# An antibody Fv on a DUF4440 domain-containing protein

What does the binder cover? It covers a patch of a DUF4440 domain-containing protein from a Rhodospirillaceae bacterium. Helices, strands and loops all contribute to this patch, which mixes greasy and aromatic side chains with polar loops and acidic spots. The structures and the outcomes below are all computed by a prediction model, not measured, so real binding may differ.

Target: MSERDAVLFCNDAFYAAFAGRDVDAMESLWAKVDDVSVIHPGWEPLFGRDAVIESWVGILSNENSPAIECRAARAVVRGESATVVCFEEIEGNFLVATNLFVKQDGAWRMTHHQAAPTSGRPSPEDQDQPPSIN

Starting design, VH and VL: VH: EVKLVESGGGLVAPGGSLKLSCAASGFTFKKSAMSWVRQTPEKRLEWVAYISPGGYLIYYPDTVKGRFTISRDNAKNTLYLQMSSLKSEDTAIYYCIRQDFDKSYWGQGTTLTVSS VL: DVLMTQTPLSLPVSLGDQASISCRSSQTLFPFYGMLLLEWYLQKPGQSPKLLIYRASDRFSGVPDRFSGSGSGTDFTLKISRVEAEDLGVYYCFQHNQFPLTFGGGTKLEIK

Co-folded model of the target and the binder:
Amino acid sequence: MSERDAVLFCNDAFYAAFAGRDVDAMESLWAKVDDVSVIHPGWEPLFGRDAVIESWVGILSNENSPAIECRAARAVVRGESATVVCFEEIEGNFLVATNLFVKQDGAWRMTHHQAAPTSGRPSPEDQDQPPSIN
Amino acid sequence: EVKLVESGGGLVAPGGSLKLSCAASGFTFKKSAMSWVRQTPEKRLEWVAYISPGGYLIYYPDTVKGRFTISRDNAKNTLYLQMSSLKSEDTAIYYCIRQDFDKSYWGQGTTLTVSS
Amino acid sequence: DVLMTQTPLSLPVSLGDQASISCRSSQTLFPFYGMLLLEWYLQKPGQSPKLLIYRASDRFSGVPDRFSGSGSGTDFTLKISRVEAEDLGVYYCFQHNQFPLTFGGGTKLEIK
Repeated sequence: MSERDAVLFCNDAFYAAFAGRDVDAMESLWAKVDDVSVIHPGWEPLFGRDAVIESWVGILSNENSPAIECRAARAVVRGESATVVCFEEIEGNFLVATNLFVKQDGAWRMTHHQAAPTSGRPSPEDQDQPPSIN
Repeated sequence: EVKLVESGGGLVAPGGSLKLSCAASGFTFKKSAMSWVRQTPEKRLEWVAYISPGGYLIYYPDTVKGRFTISRDNAKNTLYLQMSSLKSEDTAIYYCIRQDFDKSYWGQGTTLTVSS
Repeated sequence: DVLMTQTPLSLPVSLGDQASISCRSSQTLFPFYGMLLLEWYLQKPGQSPKLLIYRASDRFSGVPDRFSGSGSGTDFTLKISRVEAEDLGVYYCFQHNQFPLTFGGGTKLEIK
């Protein structure tokens, strides 16, 4: 399995934990270092593992959250760091996301998530195709 | 059933201090963010403090920053608001709020009156 | 700071009328993972505010279906399809999308 496939697998696991409201899975996906961060749509940046995980506990404990699906994910791997850019579909509307990963003890773990509003959407061609592998 | 019961209100002279408490039950307190909101005699609603579930994120509006301190004891399921340097404009009913990301749950309120 | 402006300040109605209350934010309220973090409250005389609508359009448990919320961006509306006596009081909108968290100034629904 390529490093890019491994990163995309971890990105898919993040959205599965999000959609499944799986706090334990979400916590396990994040790197076990304090140098992590998150930018939720419309929020100030949160820095530090405790603040980041706390924000996910709050978000994922909400039983009425809408479903979220990752669309058109693209991964770039540079050594032991990786960037994934994707759309997040929520009830027919889209956010864009940037997800950063580092390889930690042989496994890819998230170090940053950023979601932002967008007027853009995935192209129809991207929606009908498997994730791109470059 | 979510229950939030505020206490500790009363009459205080200007410049004085008072600590409000809120006993929480009916939900997992340590997983919920909490706020304090006040209602003035003119019926205006004003948010005055926010604290995240673990207490790592705390926010205040400029009107109370430096004078009010929100805190929580997750072992006792209790939210606090320590108020100091009180002014007449702090006279209000203070509500304890469970502040979920998508909705809010309100207590019954406790009254603070600041007068000479 | 996001200023929430409610109109009208006072809304006299007859029982059975439709009522519409507007709340406008000074800045766009961006969805938080698909959730518009805007709430509507009713405060009846002598009571604390009670949640009616959350996420701009979702009715809270036990709220009658004559209440509906709508809107996005900067413009939000609460509608009551057939006003009943128990609906009288002051309505507030509340945004918890960004700090500082802010309320509208209130709209008093009263019998004409």

How does the starting design sit there? Residues are numbered sequentially along each chain. The CDR-H2 loop of VH gathers around target Glu54, with VH Leu57 against target Leu46. VH Phe101 lies on target Trp43, Gly58 and Ile59. In VL, Phe32 and Tyr33 cover a greasy area that includes target His40 and Pro41, while Arg55 reaches the loop at target Asn64.

## Tyr33 of VL, Phe101 of VH and the VL framework

What does VL tyrosine 33 to serine do? Tyr33, in CDR-L1, packs against target Phe18, His40, Pro41, Leu95 and Ala115, and hydrogen-bonds to target His40 and His113. With serine, the design ranks far lower, and the best design so far stays as it was. The model no longer settles on a trustworthy placement for the binder. Serine is probably too small to replace the ring's broad contact.

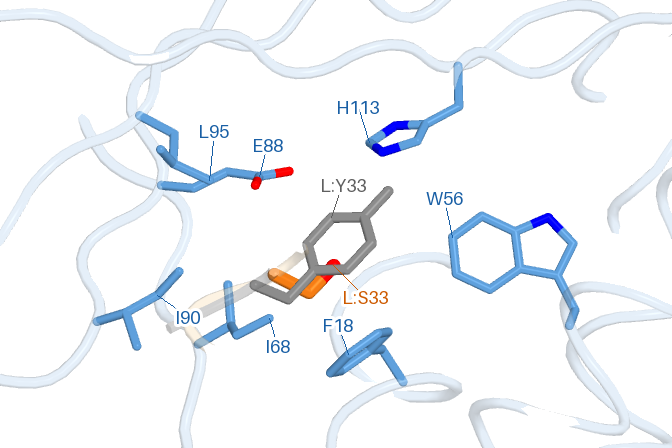
VL tyrosine 33 to serine, with the old side chain in gray, the new one in orange and target residues including Phe18, Leu95 and His113 in blue. The close-ups each come from a single predicted structure, whose polar contacts are dashed; only those that persist from model to model count as bonds in the text.

How does the interface respond to VH phenylalanine 101 to tyrosine? Phe101, in CDR-H3, rests on target Trp43, Gly58 and Ile59. Predicted binding is essentially unchanged, and phenylalanine is kept. Tyr101 touches the same three residues, which fits the close likeness of the two aromatic rings; the added hydroxyl makes no new predicted contact.

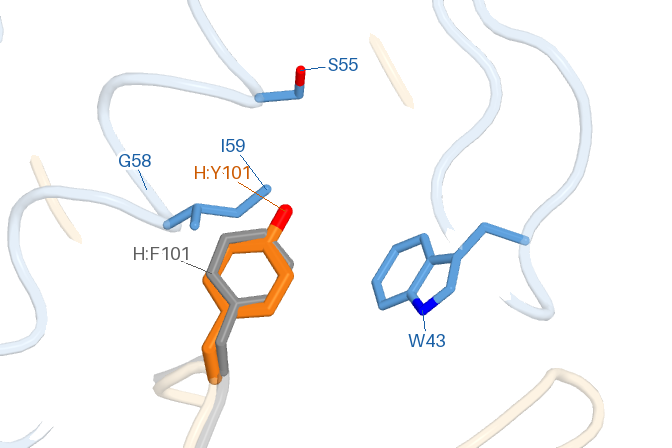
VH phenylalanine 101 to tyrosine, near target Trp43, Ser55, Gly58 and Ile59.

Does the framework matter at VL tyrosine 54 to leucine? Tyr54 only grazes target Asn64. The mutated design ranks about level with the best design so far, which is retained. Leu54 has no lasting contact of its own. Elsewhere, VL Tyr33 gains target Ile59 and VL Gln98 gains target Gly42, while VL Met35 lets go of target Pro66. A residue that contributes so little contact probably has little to lose.

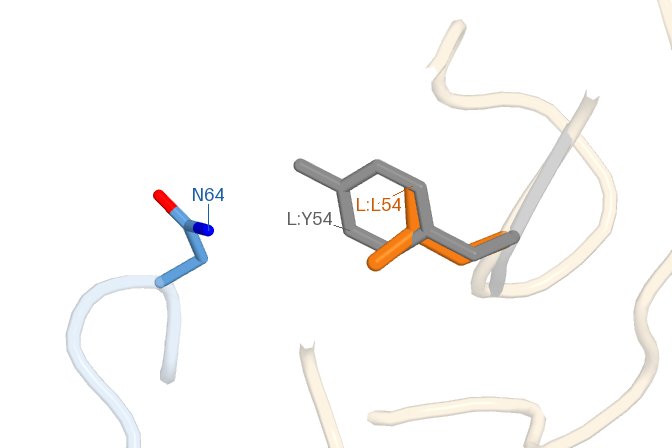
VL tyrosine 54 to leucine, beside target Asn64.

## CDR-H2 at the target helix, CDR-L1 at the loops

What follows from pairing VH glycine 54 to lysine with VH leucine 57 to isoleucine? Both positions are in CDR-H2: the backbone of Gly54 hydrogen-bonds to target Glu54, and Leu57 packs on target Leu46. The modelled interface improves greatly, and both mutations are carried forward. Lys54 keeps the backbone bond and lays its side chain along target Glu54, where opposite charges should suit each other. Ile57 now touches target Trp43, Leu46, Ala51 and Ser55. VH Tyr59 also gains a side-chain hydrogen bond to the backbone of target Glu44, though VL Tyr33 loses its bond to target His113. The round can't divide the credit between the two mutations.

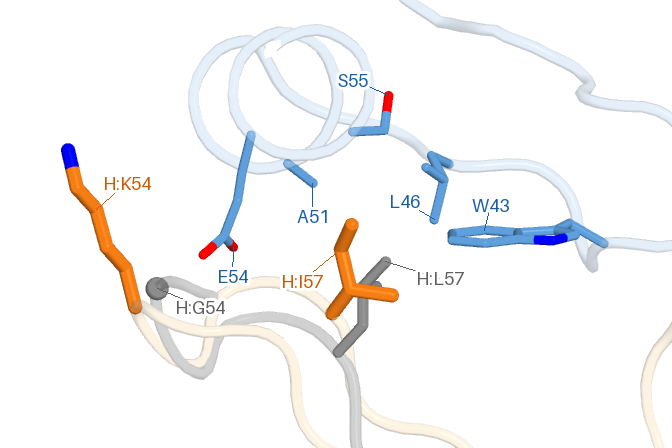
VH leucine 57 to isoleucine and glycine 54 to lysine, with target Trp43, Leu46, Ala51, Glu54 and Ser55.

How do VL phenylalanine 32 to methionine and VL tyrosine 33 to histidine fare together? Phe32 packs on target His40, Pro41, Trp43 and Ile59. Tyr33 covers target Phe18, His40, Pro41, Trp56, Ile59 and Ile68, and hydrogen-bonds to His40. The pair ranks lower, so neither is adopted. Met32 loses target Ile59. His33 keeps its hydrogen bond but no longer packs on target His40 or Ile68. The smaller ring of histidine may cover less of the greasy surface, but the two effects are not separated.

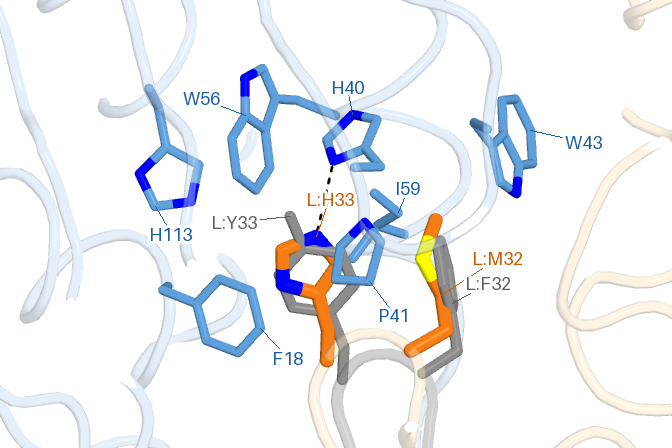
VL tyrosine 33 to histidine and phenylalanine 32 to methionine, among target residues including Phe18, His40, Trp43 and Ile59.

What changes with VL methionine 35 to asparagine? Met35, in CDR-L1, lies against target Asn62 and Ser65, both polar loop residues. The mutation is expected to help, and Asn35 joins the best design so far. It hydrogen-bonds to target Ser65. VH Phe101 meanwhile picks up target Asn62 and gives up Trp43 and Gly58. A polar side chain probably suits this polar loop better than a greasy one.

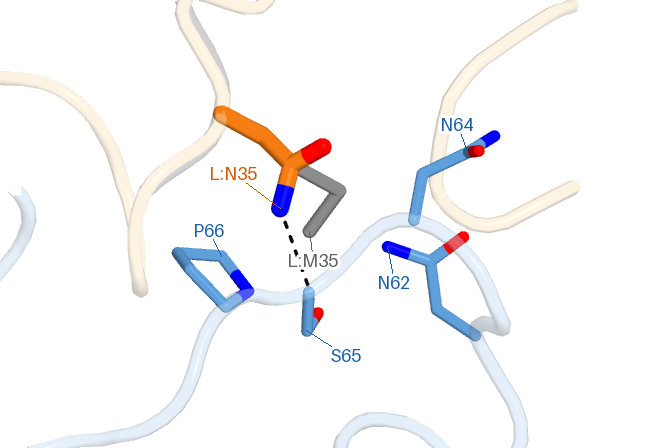
VL methionine 35 to asparagine, near target Asn62, Asn64, Ser65 and Pro66.

## CDR-L3, CDR-H2 and CDR-H3 around Trp43

Can a larger ring serve at VL phenylalanine 99 to tryptophan? Phe99, in CDR-L3, shares a backbone-to-backbone hydrogen bond with target Gly42 and packs on target Trp43. The outcome is close to level, and phenylalanine stays. Trp99 preserves both contacts, as one aromatic replacing another might, while VH Ile57 and Tyr59 lose their packing on target Trp43.

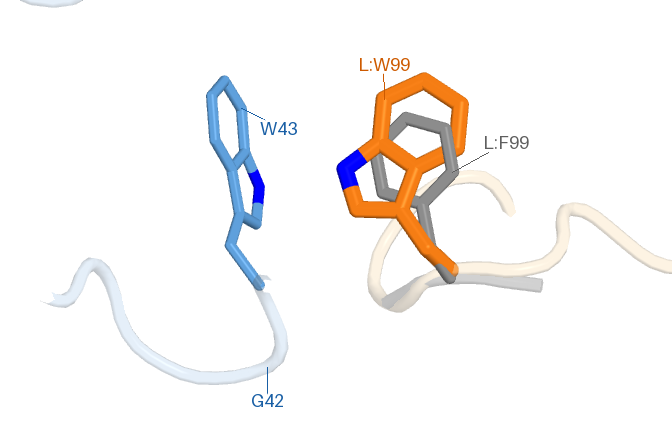
VL phenylalanine 99 to tryptophan, with target Gly42 and Trp43.

What does VH isoleucine 57 to serine do to CDR-H2? Ile57 packs on target Trp43, Leu46, Ala51 and Ser55. Predicted binding is greatly reduced, and isoleucine remains. Ser57 only skims target Leu46, Ala51 and Glu54. Around it, VH Lys54 stops packing on target Glu54, and VH Tyr59 loses its hydrogen bond to the backbone of target Glu44. A small polar side chain is likely a poor filler for a largely greasy site.

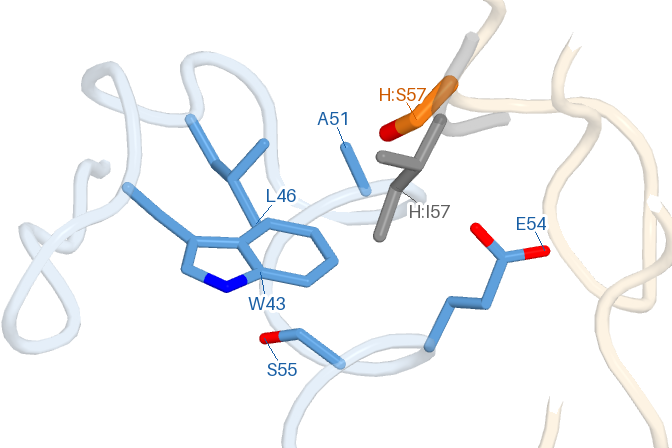
VH isoleucine 57 to serine, near target Trp43, Leu46, Ala51, Glu54 and Ser55.

What comes of joining VH lysine 54 to arginine with VL phenylalanine 32 to isoleucine? Lys54 bonds through its backbone to target Glu54 and packs on it; Phe32 touches target His40, Pro41, Trp43 and Ile59. The double mutant ranks lower, and the best design so far is unaltered. Arg54 keeps the lysine's contacts and adds a salt bridge to target Glu54, but Ile32 retains only target Pro41. The loss of the aromatic ring may outweigh the added charge pairing, though the round doesn't isolate either.

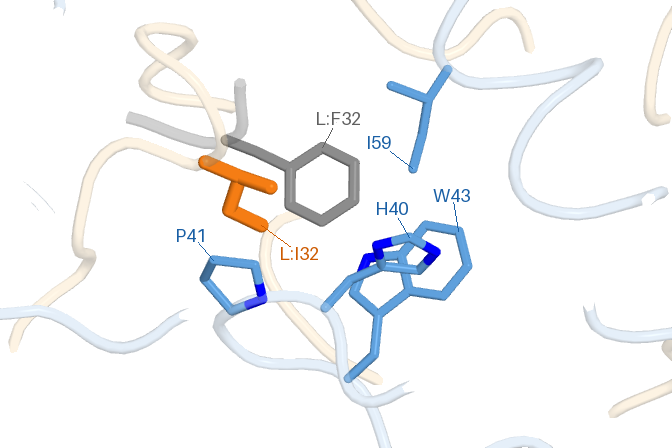
VL phenylalanine 32 to isoleucine, with target His40, Pro41, Trp43 and Ile59.

How does the VH side take tyrosine 59 to glutamate along with phenylalanine 101 to leucine? Tyr59 packs on target Trp43 and Glu44, and its side chain hydrogen-bonds to the backbone of Glu44. Phe101 lies on target Ile59 and Asn62. Together they are expected to hurt, and both are dropped. Leu101 holds the same two target residues, whereas Glu59 scarcely meets target Glu44. Like charges may repel there, but the share of each mutation remains open.

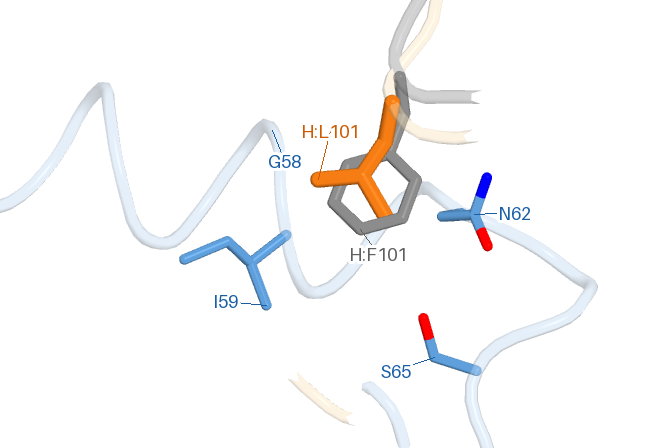
VH phenylalanine 101 to leucine, among target Gly58, Ile59, Asn62 and Ser65.

## CDR-L1, CDR-L2 and CDR-L3 along the loops

What do VL asparagine 35 to phenylalanine and VL asparagine 97 to serine bring? Asn35 hydrogen-bonds to target Ser65, while Asn97 makes only slight contact with target Pro41, Gly42 and Trp43. The modelled interface deteriorates, and both asparagines stay. Phe35 packs on target Asn62, Asn64 and Ser65 but gives up the hydrogen bond; Ser97 touches as lightly as before. The mismatch of a greasy ring with polar neighbors is a plausible cause, though the pair was tried only together.

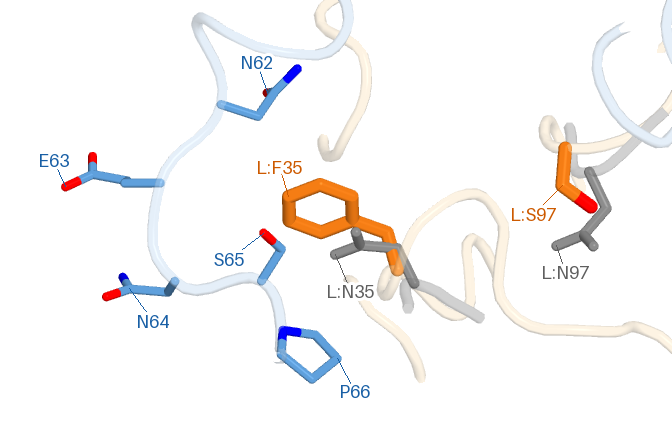
VL asparagine 35 to phenylalanine and asparagine 97 to serine, near target Asn62, Glu63, Asn64, Ser65 and Pro66.

What happens when VL proline 31 to glycine meets VL leucine 101 to histidine? Neither original residue has a steady contact with the target. The pair ranks higher, and both mutations enter the best design so far. Gly31 lightly touches target Pro41, Leu95 and Pro117; His101 still has no lasting contact. VL Phe30 and Tyr33 both gain target Leu95, while Tyr33 leaves Trp56 and Ile68. These modest shifts don't clearly explain the gain, nor show which mutation brings it.

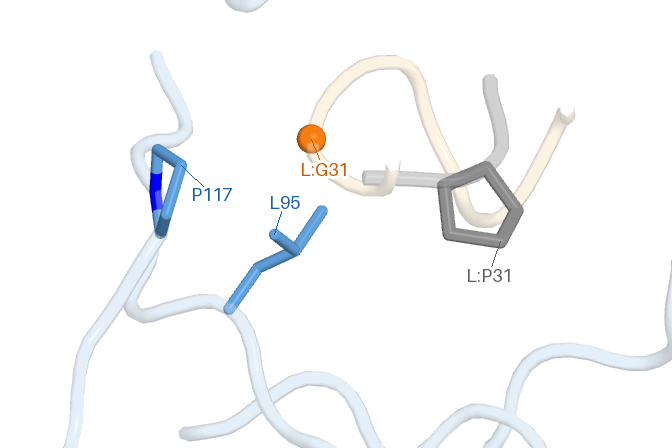
VL proline 31 to glycine, with the old binder laid onto the new pose beside target Leu95 and Pro117.

How do charges behave at VL phenylalanine 32 to aspartate and VL phenylalanine 99 to lysine? Phe32 packs on target Trp43 and Ile59. Phe99 also packs on Trp43 and shares a backbone hydrogen bond with target Gly42. The double mutant ranks far lower, so both phenylalanines stay. Asp32 hydrogen-bonds to target Trp43 but loses Ile59, and Lys99 has no steady contact. Charged side chains probably fit this aromatic and greasy area badly, though the damage can't be apportioned.

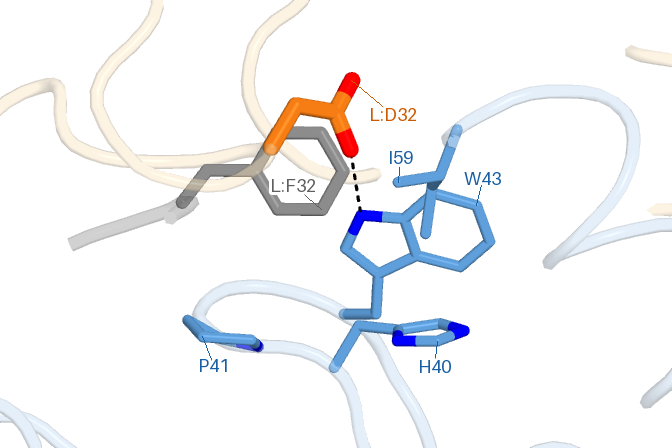
VL phenylalanine 32 to aspartate, with target His40, Pro41, Trp43 and Ile59.

What do VL arginine 55 to lysine and VL glutamine 98 to tyrosine do as a pair? Arg55, in CDR-L2, packs on target Asn64; Gln98, in CDR-L3, packs on target Gly42. Predicted binding is reduced, and neither is kept. Lys55 merely grazes Asn64, while Tyr98 still packs on Gly42. VH Asp102 also loses its hydrogen bond to Asn64. Weaker contact at that loop may contribute, but the pairing leaves the cause unsettled.

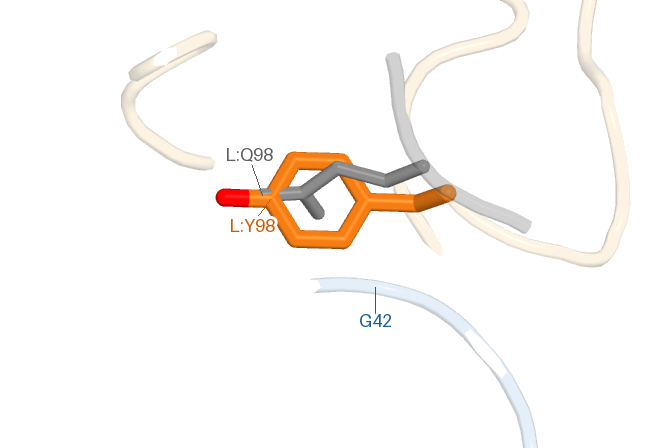
VL glutamine 98 to tyrosine, beside target Gly42.

## CDR-L3 at Pro41, CDR-L1 and the tip of CDR-H2

Where does VL asparagine 97 to tyrosine lead? Asn97 makes only light contact with target Pro41. The outcome is a large predicted loss, and asparagine stays. Tyr97 itself packs on target Pro41 and Gly42, yet VL Phe30 and Tyr33 both lose target Leu95, and the salt bridge from VH Lys65 to target Glu44 disappears. The added bulk may disturb better-placed neighbors.

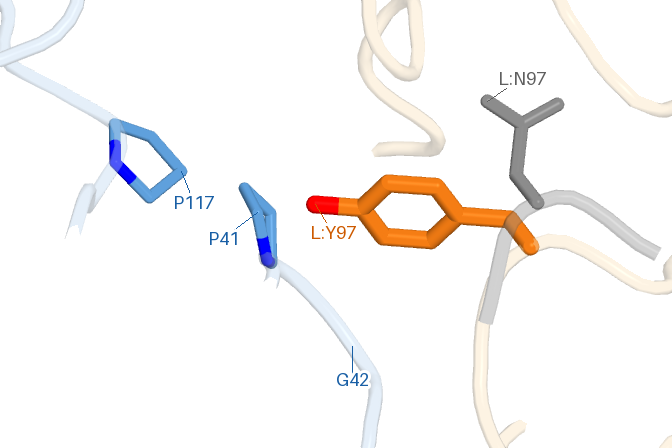
VL asparagine 97 to tyrosine, near target Pro41, Gly42 and Pro117.

What does VL tyrosine 33 to isoleucine reveal? Tyr33 packs on target Phe18, His40, Pro41, Ile59 and Leu95, with hydrogen bonds to target His40 and His113. The mutant ranks far lower, and tyrosine remains. Ile33 is left with faint contacts to target Pro66, Ile90 and Leu95. Isoleucine is greasy but has neither ring nor hydroxyl, which probably accounts for much of the loss.

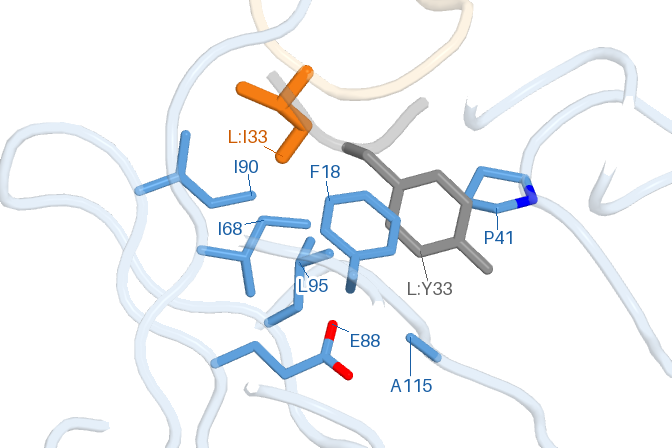
VL tyrosine 33 to isoleucine, among target residues including Phe18, Pro41, Ile90 and Leu95.

What of VH proline 53 to alanine combined with VL asparagine 35 to aspartate? Pro53 lightly touches target Glu54; Asn35 hydrogen-bonds to and packs on target Ser65. The pair is expected to hurt, and the best design so far stands. Ala53 gains a backbone hydrogen bond to target Glu54, while Asp35 bonds to target Asn62 instead of Ser65. Losing the Ser65 contact may matter, but neither mutation is tested alone.

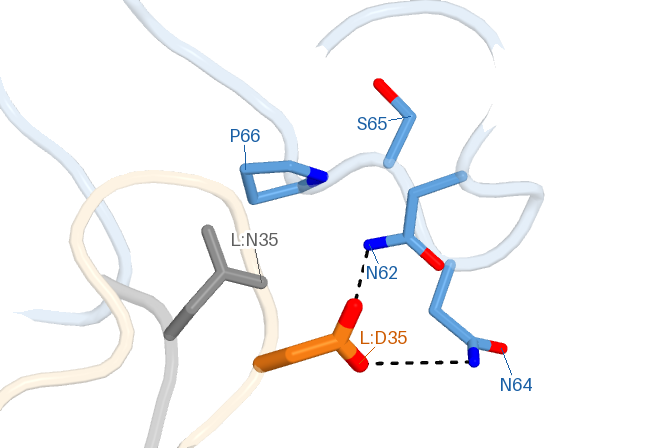
VL asparagine 35 to aspartate, with target Asn62, Asn64, Ser65 and Pro66.

## The finished interface

Which design stands at the end? It is the one carrying VH Lys54 and Ile57 with VL Gly31, Asn35 and His101. It ranks far higher than the starting design, and its modelled interface is confident.

Final design, VH and VL: VH: EVKLVESGGGLVAPGGSLKLSCAASGFTFKKSAMSWVRQTPEKRLEWVAYISPKGYIIYYPDTVKGRFTISRDNAKNTLYLQMSSLKSEDTAIYYCIRQDFDKSYWGQGTTLTVSS VL: DVLMTQTPLSLPVSLGDQASISCRSSQTLFGFYGNLLLEWYLQKPGQSPKLLIYRASDRFSGVPDRFSGSGSGTDFTLKISRVEAEDLGVYYCFQHNQFPHTFGGGTKLEIK

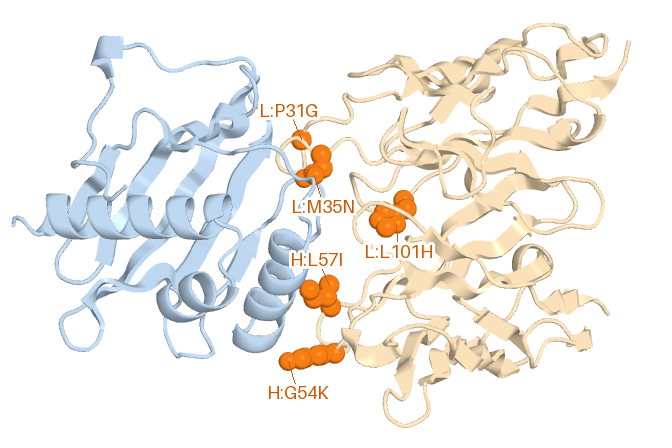
The whole final complex, with the target in pale blue, the binder in pale orange and the side chains that differ from the start as orange spheres.

What does this target want from a binder? The predictions favor a tyrosine at VL 33 most clearly: serine and isoleucine each cost a great deal alone, and histidine did no better in a pair. They also favor a compact greasy residue at VH 57, where serine fails badly, and a small polar asparagine at VL 35, which improves on methionine.

Other preferences are less certain. Phenylalanine seems best at VL 32, but its replacements were all tried in pairs. Aromatic rings suit VH 101 and VL 99, where tyrosine and tryptophan respectively change little. Lysine at VH 54 suits target Glu54 on charge, though it arrived with Ile57, and arginine was never tested alone. Tyrosine at VH 59 and arginine at VL 55 look worth keeping, again on paired evidence.

What is best avoided? Bulk at VL 97 is, as tyrosine there is predicted to be costly despite its added contacts. Charge beside target Trp43 also looks risky. New contacts are worth having only if the established ones survive.